Engineer: Which surface of the target, the cell division inhibitor MinD from Hyphomicrobiales, does this nanobody cover?

Target: MTKIISTHSYRGGTGKSNVTANLAAVLALRGHRVGIVDTDIQSPGIHTLFKVDLNTVNNTLNNYLWGHCSVTDTAVDVTENVVDGDGNPTVPDGGKVFLVPSSIKTGEIARILKEKYDVEDLNRGFVDLCRGLELDYLLIDTHPGVNEETLLSIAISDALLLILRPDIQDYQGTAVTLELARKLEVPQLFLVVNKALETFDFNELAQRIFSNYRTPVAAVLPLSTDLIQIGSTGLISTQQPDHGFTRAIETIVDSIE

Starting nanobody: EVQLQASGGGLVQPGGSLRLSCAASGIDGNFNQMSWYRQAPGKQREVVATILKGGIAFYQDSVEGRFTISRDMAKNTVYLQMNSLKPEDTAVYFCNAIRFSGGNPSYWGQGTQVTVSS

The predicted pose of the binder on its target:
Amino acid sequence: MTKIISTHSYRGGTGKSNVTANLAAVLALRGHRVGIVDTDIQSPGIHTLFKVDLNTVNNTLNNYLWGHCSVTDTAVDVTENVVDGDGNPTVPDGGKVFLVPSSIKTGEIARILKEKYDVEDLNRGFVDLCRGLELDYLLIDTHPGVNEETLLSIAISDALLLILRPDIQDYQGTAVTLELARKLEVPQLFLVVNKALETFDFNELAQRIFSNYRTPVAAVLPLSTDLIQIGSTGLISTQQPDHGFTRAIETIVDSIE
Amino acid sequence: EVQLQASGGGLVQPGGSLRLSCAASGIDGNFNQMSWYRQAPGKQREVVATILKGGIAFYQDSVEGRFTISRDMAKNTVYLQMNSLKPEDTAVYFCNAIRFSGGNPSYWGQGTQVTVSS
């Protein structure tokens, strides 16, 4: 049975796609078959963390939603793109990462926004991916905010990872999202605090967030300037295995595995 | 079949202590998370403390520093040590565990009554 995990945030700029990609990589390093669906159709970007050139990809999530292909035709096997600090593939036999990207072509983005699509097709796509690729985990990288597609992703998920920054300026939106997830009976709810200054007391921060939201904090991920180059175009967790960021990602994986 | 058995409730005076236990049976107890909740008369059930698989613990502000959640992996048991008890701690306490093994991953124990009264 595939475990479905949504990664979500109320606002953009939280590093949600980076967290999603690194979670997938760590799961694959542990021998799991992992699928990622980039449903942030308006601003897709997770493909860059796997070094996928979308100009060479014939079928994206957009093509599936338009009825031009099966959803499994959109899946790119990116397992060999999960590399260590020396550039060597590191996923063991039995582990896989598949990515379903969204289009970055301006015309295709405009089209999907204007023409809309049936959210039932998105749900069917998730099911078909899990079965067709024999996934152990499906990670849904959601569109920020609260919309019909995001609600679907949350409703079908076994776990929701809600990514936030240490500033609590989005408190209202985060609280509404958690309340909604509880009403949808999502079994496991976590907060993940990303881009935290290393001078913060992470344990105290996480405790205050738990009290405010009644929701455990799976990890606090540090903001590290020495890793900004890696994190924008690659996978910190496989290139810097001893870094505090990587250990925090592993802590999240321990909670959901 | 997974079953959670909660115990350790009772009547204590303010300032007293109790230790609640929640033993899991039915499969190995490799739970993703375990929690204690409480429900006072006329109130909604609220989370009191949560412990994650890796041992990280969280507490509500009203109990932080007085209550300690802990887990014995070998006995498949979670504990709530409650010190410096106050009348407002009076409630039925429930344990909850989450384990992904197919089907519904959330398990609840029967409640155990804690009464703090002079």
């Amino acid at each position: 049975m595939t475990k479905i995990i949504s990664t979500h945030s109320y606002r953009g700029g939280t590093g949600k796609s980076n967290v999603t990609a690194n979670l997938a990589a760590v799961l694959a390093l542990r021998g799991h078959r992992v699928g990622i669906v980039d449903t942030d159709i308006q601003s897709p970007g997770i493909h860059t963390l796997f070094k996928v050139d979308l100009n060479t990809v014939n079928n994206t999530l957009n093509n599936y939603l338009w009825g031009h292909c099966s959803v499994t035709d959109t899946a790119v096997d990116v397992t060999e793109n999960v590399v260590d600090g020396d550039g060597n593939p590191t996923v063991p036999d039995g582990g896989k990462v598949f990515l379903v990207p969204s289009s970055i072509k301006t015309g295709e983005i405009a089209r999907i926004l204007k023409e809309k699509y049936d959210v039932e097709d998105l749900n069917r796509g998730f099911v078909d991916l899990c079965r067709g690729l024999e996934l152990d985990y499906l990670l849904i990288d959601t569109h920020p905010g609260v919309n019909e597609e995001t609600l679907l992703s949350i409703a079908i998920s076994d776990a929701l990872l809600l990514i936030l920054r240490p500033d609590i300026q989005d408190y209202q939106g985060t609280a509404v999202t958690l309340e909604l997830a509880r009403k949808l009976e999502v079994p496991q709810l976590f907060l993940v605090v990303n881009k935290a200054l290393e001078t913060f007391d992470f344990n105290e921060l996480a405790q205050r967030i738990f009290s405010n939201y009644r929701t455990p904090v799976a990890a606090v991920l540090p903001l590290s300037t020495d890793l900004i180059q890696i994190g924008s175009t690659g996978l910190i967790s496989t290139q810097q295995p001893d870094h505090g960021f990587t250990r925090a990602i592993e802590t999240i994986v321990d909670s959901i595995e | 079949e997974v079953q959670l058995q909660a115990s350790g409730g009772g009547l204590v005076q303010p300032g007293g202590s109790l230790r609640l236990s929640c033993a899991a049976s039915g499969i190995d107890g490799n739970f993703n998370q375990m929690s204690w909740y409480r429900q006072a008369p006329g109130k909604q059930r609220e989370v009191v403390a949560t412990i994650l698989k890796g041992g990280i613990a969280f507490y509500q502000d009203s109990v932080e520093g007085r209550f300690t959640i802990s887990r014995d992996m070998a006995k498949n048991t979670v504990y709530l040590q409650m010190n410096s008890l106050k009348p407002e701690d009076t409630a039925v306490y429930f344990c909850n565990a989450i384990r992904f093994s197919g089907g519904n991953p959330s398990y609840w124990g029967q409640g155990t009554q804690v009464t703090v009264s002079s």

Analyst: Numbering sequentially along each chain, the binder's CDR2 and nearby framework cover the target's helix around F210 and loop around P216. CDR3 lies by target K3, D158, P187 and Q188, while CDR1 reaches the C-terminus. All structures and binding outcomes here are computed, not measured.

Engineer: Can you help me understand how Q33->V/F58->E affects recognition of the target?

Analyst: Predicted recognition suffers badly, with no reliable pose. Binder Q33 only grazes the target, but F58 rests against target A206, F210, P216 and V217. A charge probably suits that hydrophobic patch poorly, though neither edit is tested alone.

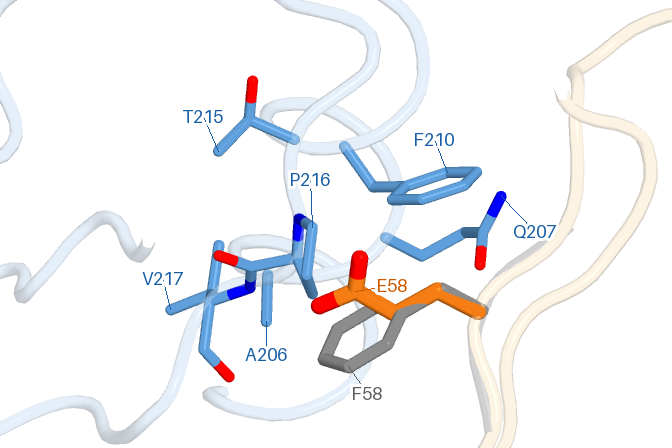
F58->E, overlaid on the starting pose near target F210 and P216, with old side chains gray, new ones orange and target residues blue. Only one of the repeated predictions is pictured each time, with dashes for its possible hydrogen bonds; some don't hold up in repeat predictions, and the text doesn't count them.

Engineer: Is F100->L/P105->R worth it?

Analyst: Probably, yes: a gain is predicted, and this candidate becomes the current lead. In CDR3, L100 keeps the phenylalanine's contacts with target K3, D158 and Q188, trading P187 for I256. R105 still touches target P187 and adds a salt bridge to D158. Either edit could be responsible.

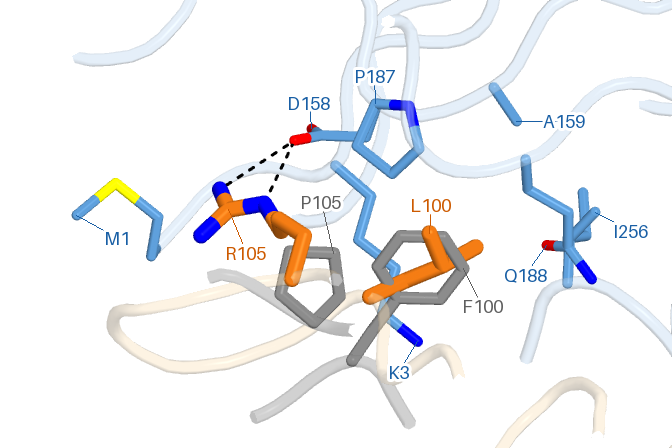
F100->L/P105->R beside target K3, D158, P187 and I256.

Engineer: Does T50->S/I98->P impair binding?

Analyst: Yes, severely, in the prediction. The smaller S50 in CDR2 keeps target F210 but loses P216, while P98 in CDR3 keeps Q188 but loses P187. Binder D61 also loses a salt bridge to target R208. Thinner packing on both prolines may be the cause.

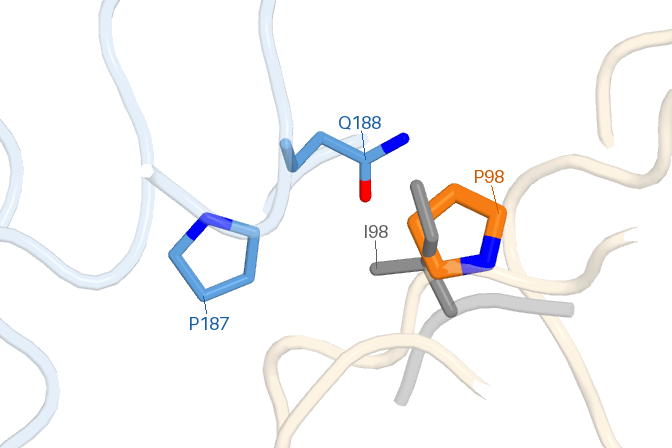
I98->P beside target P187 and Q188.

Engineer: Is K53->N/L100->E bad news?

Analyst: Yes, very bad news for predicted binding. Binder 53 loses its hydrogen bond to target E257's backbone, and E100 gives up leucine's packing, perhaps disfavored by the acidic D158 nearby. Binder N32 loses its hydrogen bonds too. New polar contacts from binder E46 and N104 apparently cannot compensate.

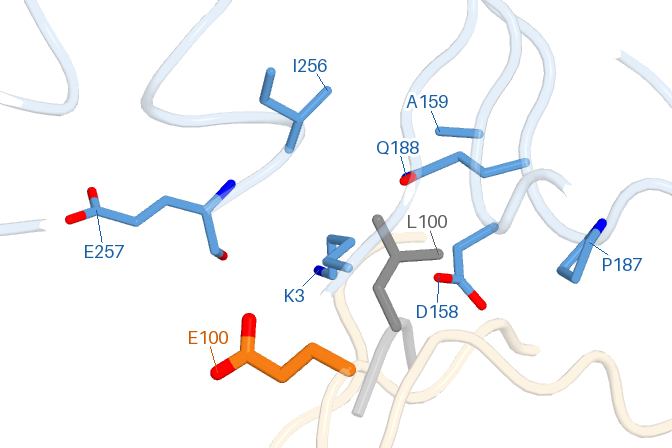
L100->E among target K3, D158, I256 and E257.

Engineer: Is it correct that Q33->S/A57->T/S101->R/G102->S outperforms the current lead?

Analyst: No, it is predicted to underperform by a wide margin. Binder S33 preserves the lead's hydrogen bond to target Q188, T57's backbone bonds to Q207, S102 touches M1, and R101 finds no lasting partner. Framework D61 and E64 lose contacts with the target helix, but the contacts don't clearly explain so large a fall.

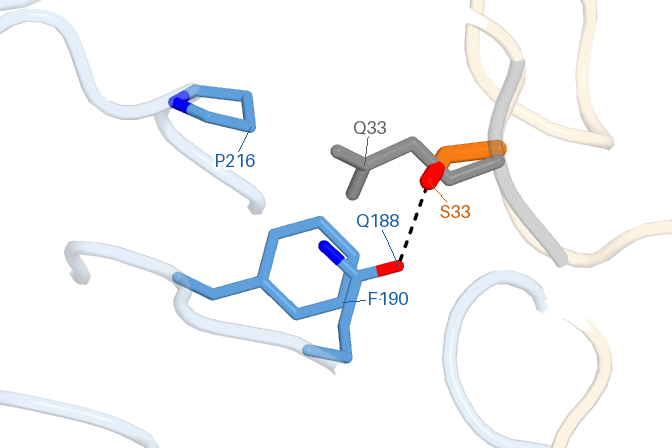
Q33->S beside target Q188, F190 and P216.

Engineer: How does L52->F/Y59->Q/I98->P/R105->V look?

Analyst: Poor: modelled binding deteriorates sharply, and no placement is convincing. Binder L52 fits against target F190 and P216, where a ring may be too bulky. Valine cannot keep the salt bridge to D158, and proline may distort CDR3. Binder Y59 bonds through its backbone, so that edit is harder to read.

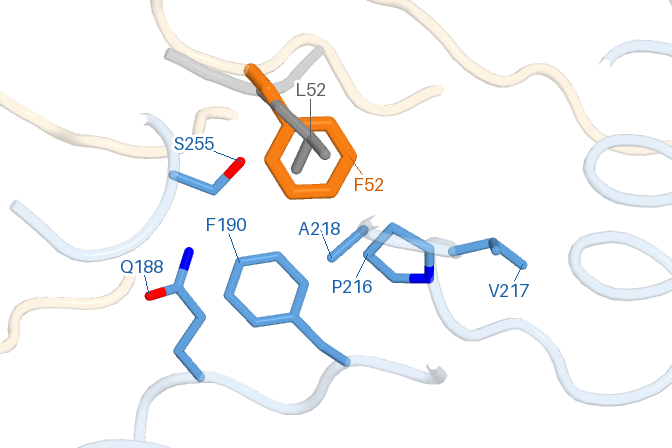
L52->F, overlaid on the lead's pose near target F190 and P216.

Engineer: What does N32->H/L52->W/F58->K/S101->L do to recognition?

Analyst: It drops steeply in the model, leaving no dependable pose. Tryptophan and lysine bring bulk and charge to the target's hydrophobic patch, while histidine may disrupt binder N32's hydrogen bonds to the S255 and E257 backbone. Binder S101 has little contact to lose.

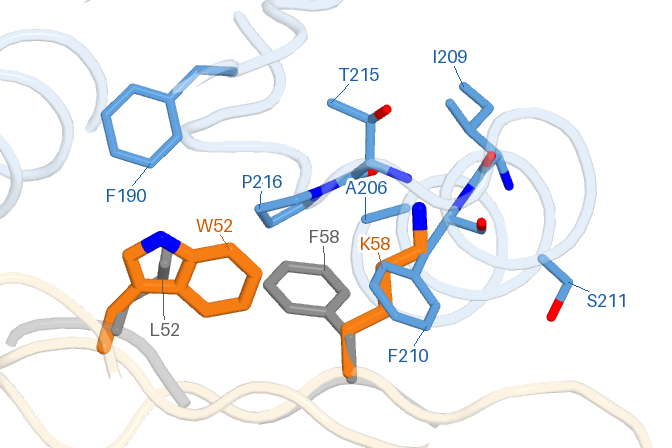
F58->K/L52->W, overlaid on the lead's pose near target F190, F210 and P216.

Engineer: Would N32->R/R105->N be worthwhile?

Analyst: Probably not; binding is predicted to fall a long way. Binder R32 still bonds to target E257's backbone, but loses S255 and brings a positive charge near K3. N105 retains target P187 without the D158 salt bridge. Both changes look electrostatically unfavorable.

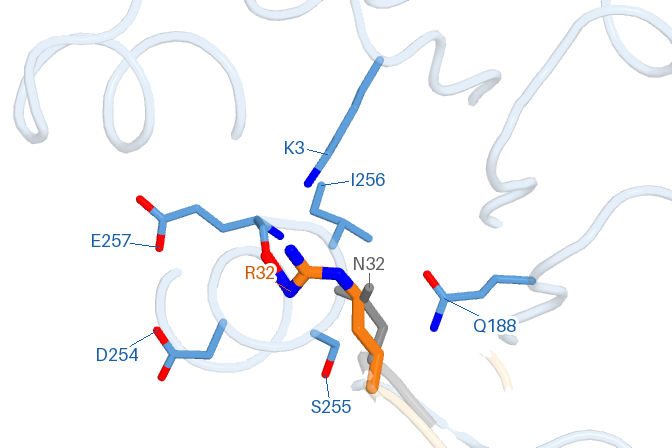
N32->R near target K3, S255 and E257.

Engineer: Does Q33->V/A57->T/G103->P/R105->P hurt binding?

Analyst: Yes, the predicted damage is large, and the pose is unresolved. Binder V33 cannot make glutamine's side-chain hydrogen bond to target Q188, and restoring P105 removes the salt bridge. Binder A57 and G103 contribute little contact, though proline at 103 could restrict CDR3's shape.

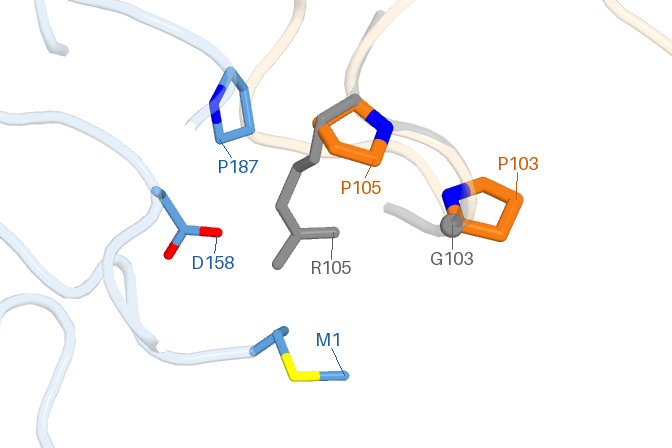
R105->P/G103->P, overlaid on the lead's pose near target M1, D158 and P187.

Engineer: Would Q33->T/G54->T/I98->V/R99->S be bad news?

Analyst: No, it's good news for predicted binding, and this candidate is now the current lead. Binder T33 keeps the hydrogen bond to target Q188, and V98 still packs against P187 and Q188. T54 in CDR2 reaches target D254, where glycine made no lasting contact, while position 99 stays unengaged. The added packing may help, but no edit is isolated.

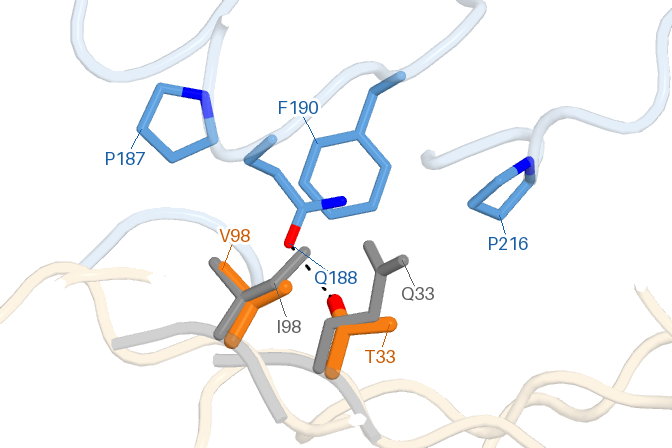
I98->V/Q33->T beside target P187, Q188 and F190.

Engineer: Does N32->Y/T33->P outperform the current lead?

Analyst: No, it is computed to bind far less well. Binder Y32 exchanges asparagine's bonds to target S255 and E257 for a backbone bond to Q188. P33, lacking a hydrogen-bond donor, only brushes Q188 and F190. CDR1 seems to lose its anchoring, and framework salt bridges to target R208 disappear too.

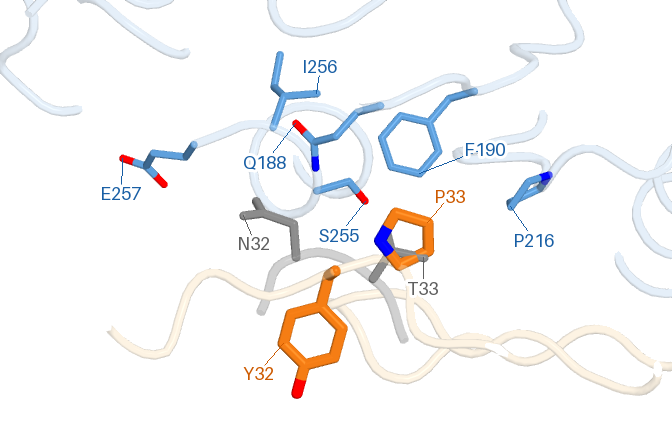
N32->Y/T33->P near target Q188, S255 and E257.

Engineer: How does T50->E/L52->R/F58->D/Y59->F look for binding?

Analyst: Predicted binding collapses, with no credible docking. Binder 50, 52 and 58 all become charged where they cover target F190, F210 and P216, and burying charge there is probably costly. F59 could in principle keep tyrosine's backbone bonds.

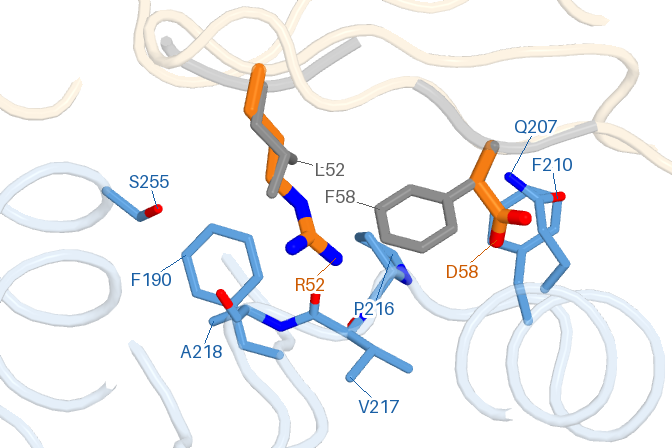
L52->R/F58->D, overlaid on the lead's pose near target F190, F210 and P216.

Engineer: How is recognition affected by N32->D/F58->H?

Analyst: It is predicted to suffer greatly. Binder D32 loses the bonds to target S255 and E257, plausibly because aspartate cannot donate to backbone carbonyls as asparagine can. H58 keeps much of the packing and bonds to target V217's backbone, but loses A206. The R208 salt bridges also go.

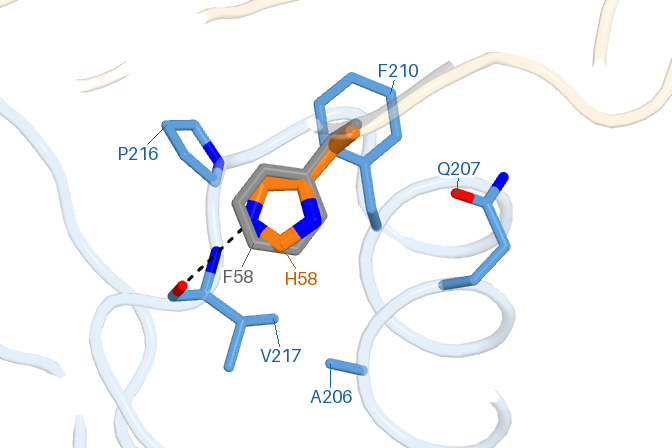
F58->H beside target A206, F210, P216 and V217.

Engineer: Is T33->F/L100->A worth making?

Analyst: Probably not; a large loss is expected, and the model cannot place the binder reliably. Binder F33 replaces the hydroxyl that bonds to target Q188 with a bulky ring. A100 is probably too short to span target K3, D158, Q188 and I256 as leucine does.

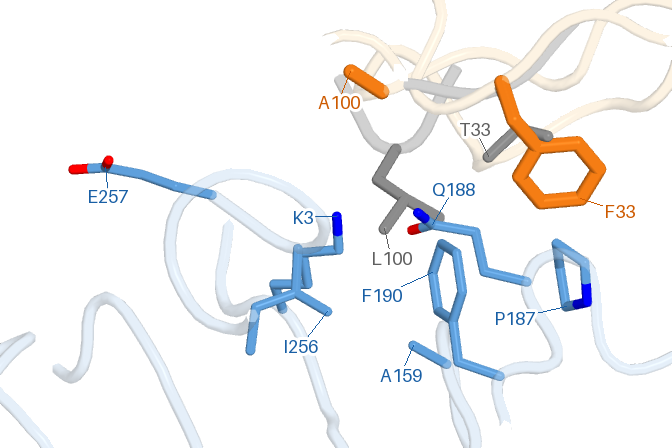
L100->A/T33->F near target K3, Q188 and I256.

Engineer: Does N32->D/T33->E/K53->R/R105->K impair binding?

Analyst: Yes, heavily, by prediction, with no trustworthy pose. Binder 53 and 105 stay positive, though their reach to target E257 and D158 may change. CDR1 swaps neutral hydrogen-bonding residues for acids near the target's acidic C-terminus, which seems the likelier problem.

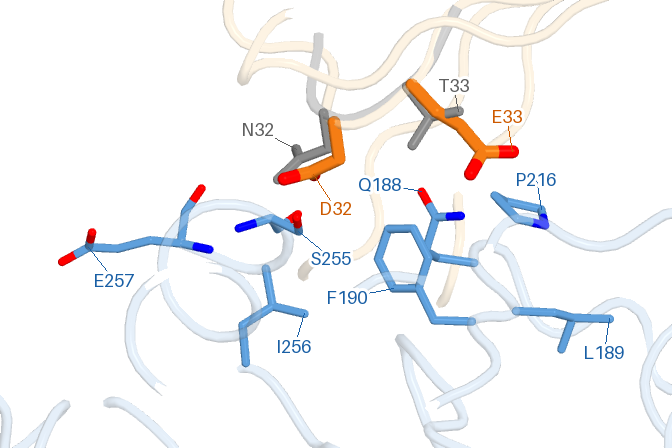
N32->D/T33->E, overlaid on the lead's pose near target Q188, S255 and E257.

Engineer: Which design comes out best, and what does this target want?

Analyst: The best carries Q33->T/G54->T/I98->V/R99->S/F100->L/P105->R. Its interface is confidently modelled, and it is predicted to bind better than the start.

Final nanobody: EVQLQASGGGLVQPGGSLRLSCAASGIDGNFNTMSWYRQAPGKQREVVATILKTGIAFYQDSVEGRFTISRDMAKNTVYLQMNSLKPEDTAVYFCNAVSLSGGNRSYWGQGTQVTVSS

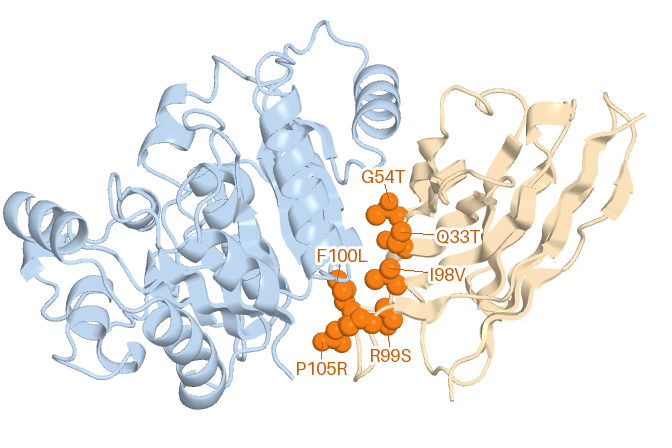
The final complex, target pale blue and binder pale orange, with side chains that differ from the start as orange spheres.

Analyst: The predictions favor uncharged packing over the target's F190, F210 and P216 patch, from binder V47, T50, L52 and F58. They favor neutral hydrogen bonding in CDR1, with N32 on the target's C-terminal backbone and threonine or glutamine at 33 facing Q188. In CDR3, they favor an aliphatic residue at 98, a sizeable hydrophobic one at 100 and arginine at 105 opposite target D158. Around these, binder K53 and T54 meet the target's C-terminus, while Y59, D61 and E64 hold the helix around R208.

They argue against charge on the hydrophobic patch, extra bulk at binder 52, replacing N32, and proline at 33 or 98. Since every candidate combines edits, each single-position preference remains an inference.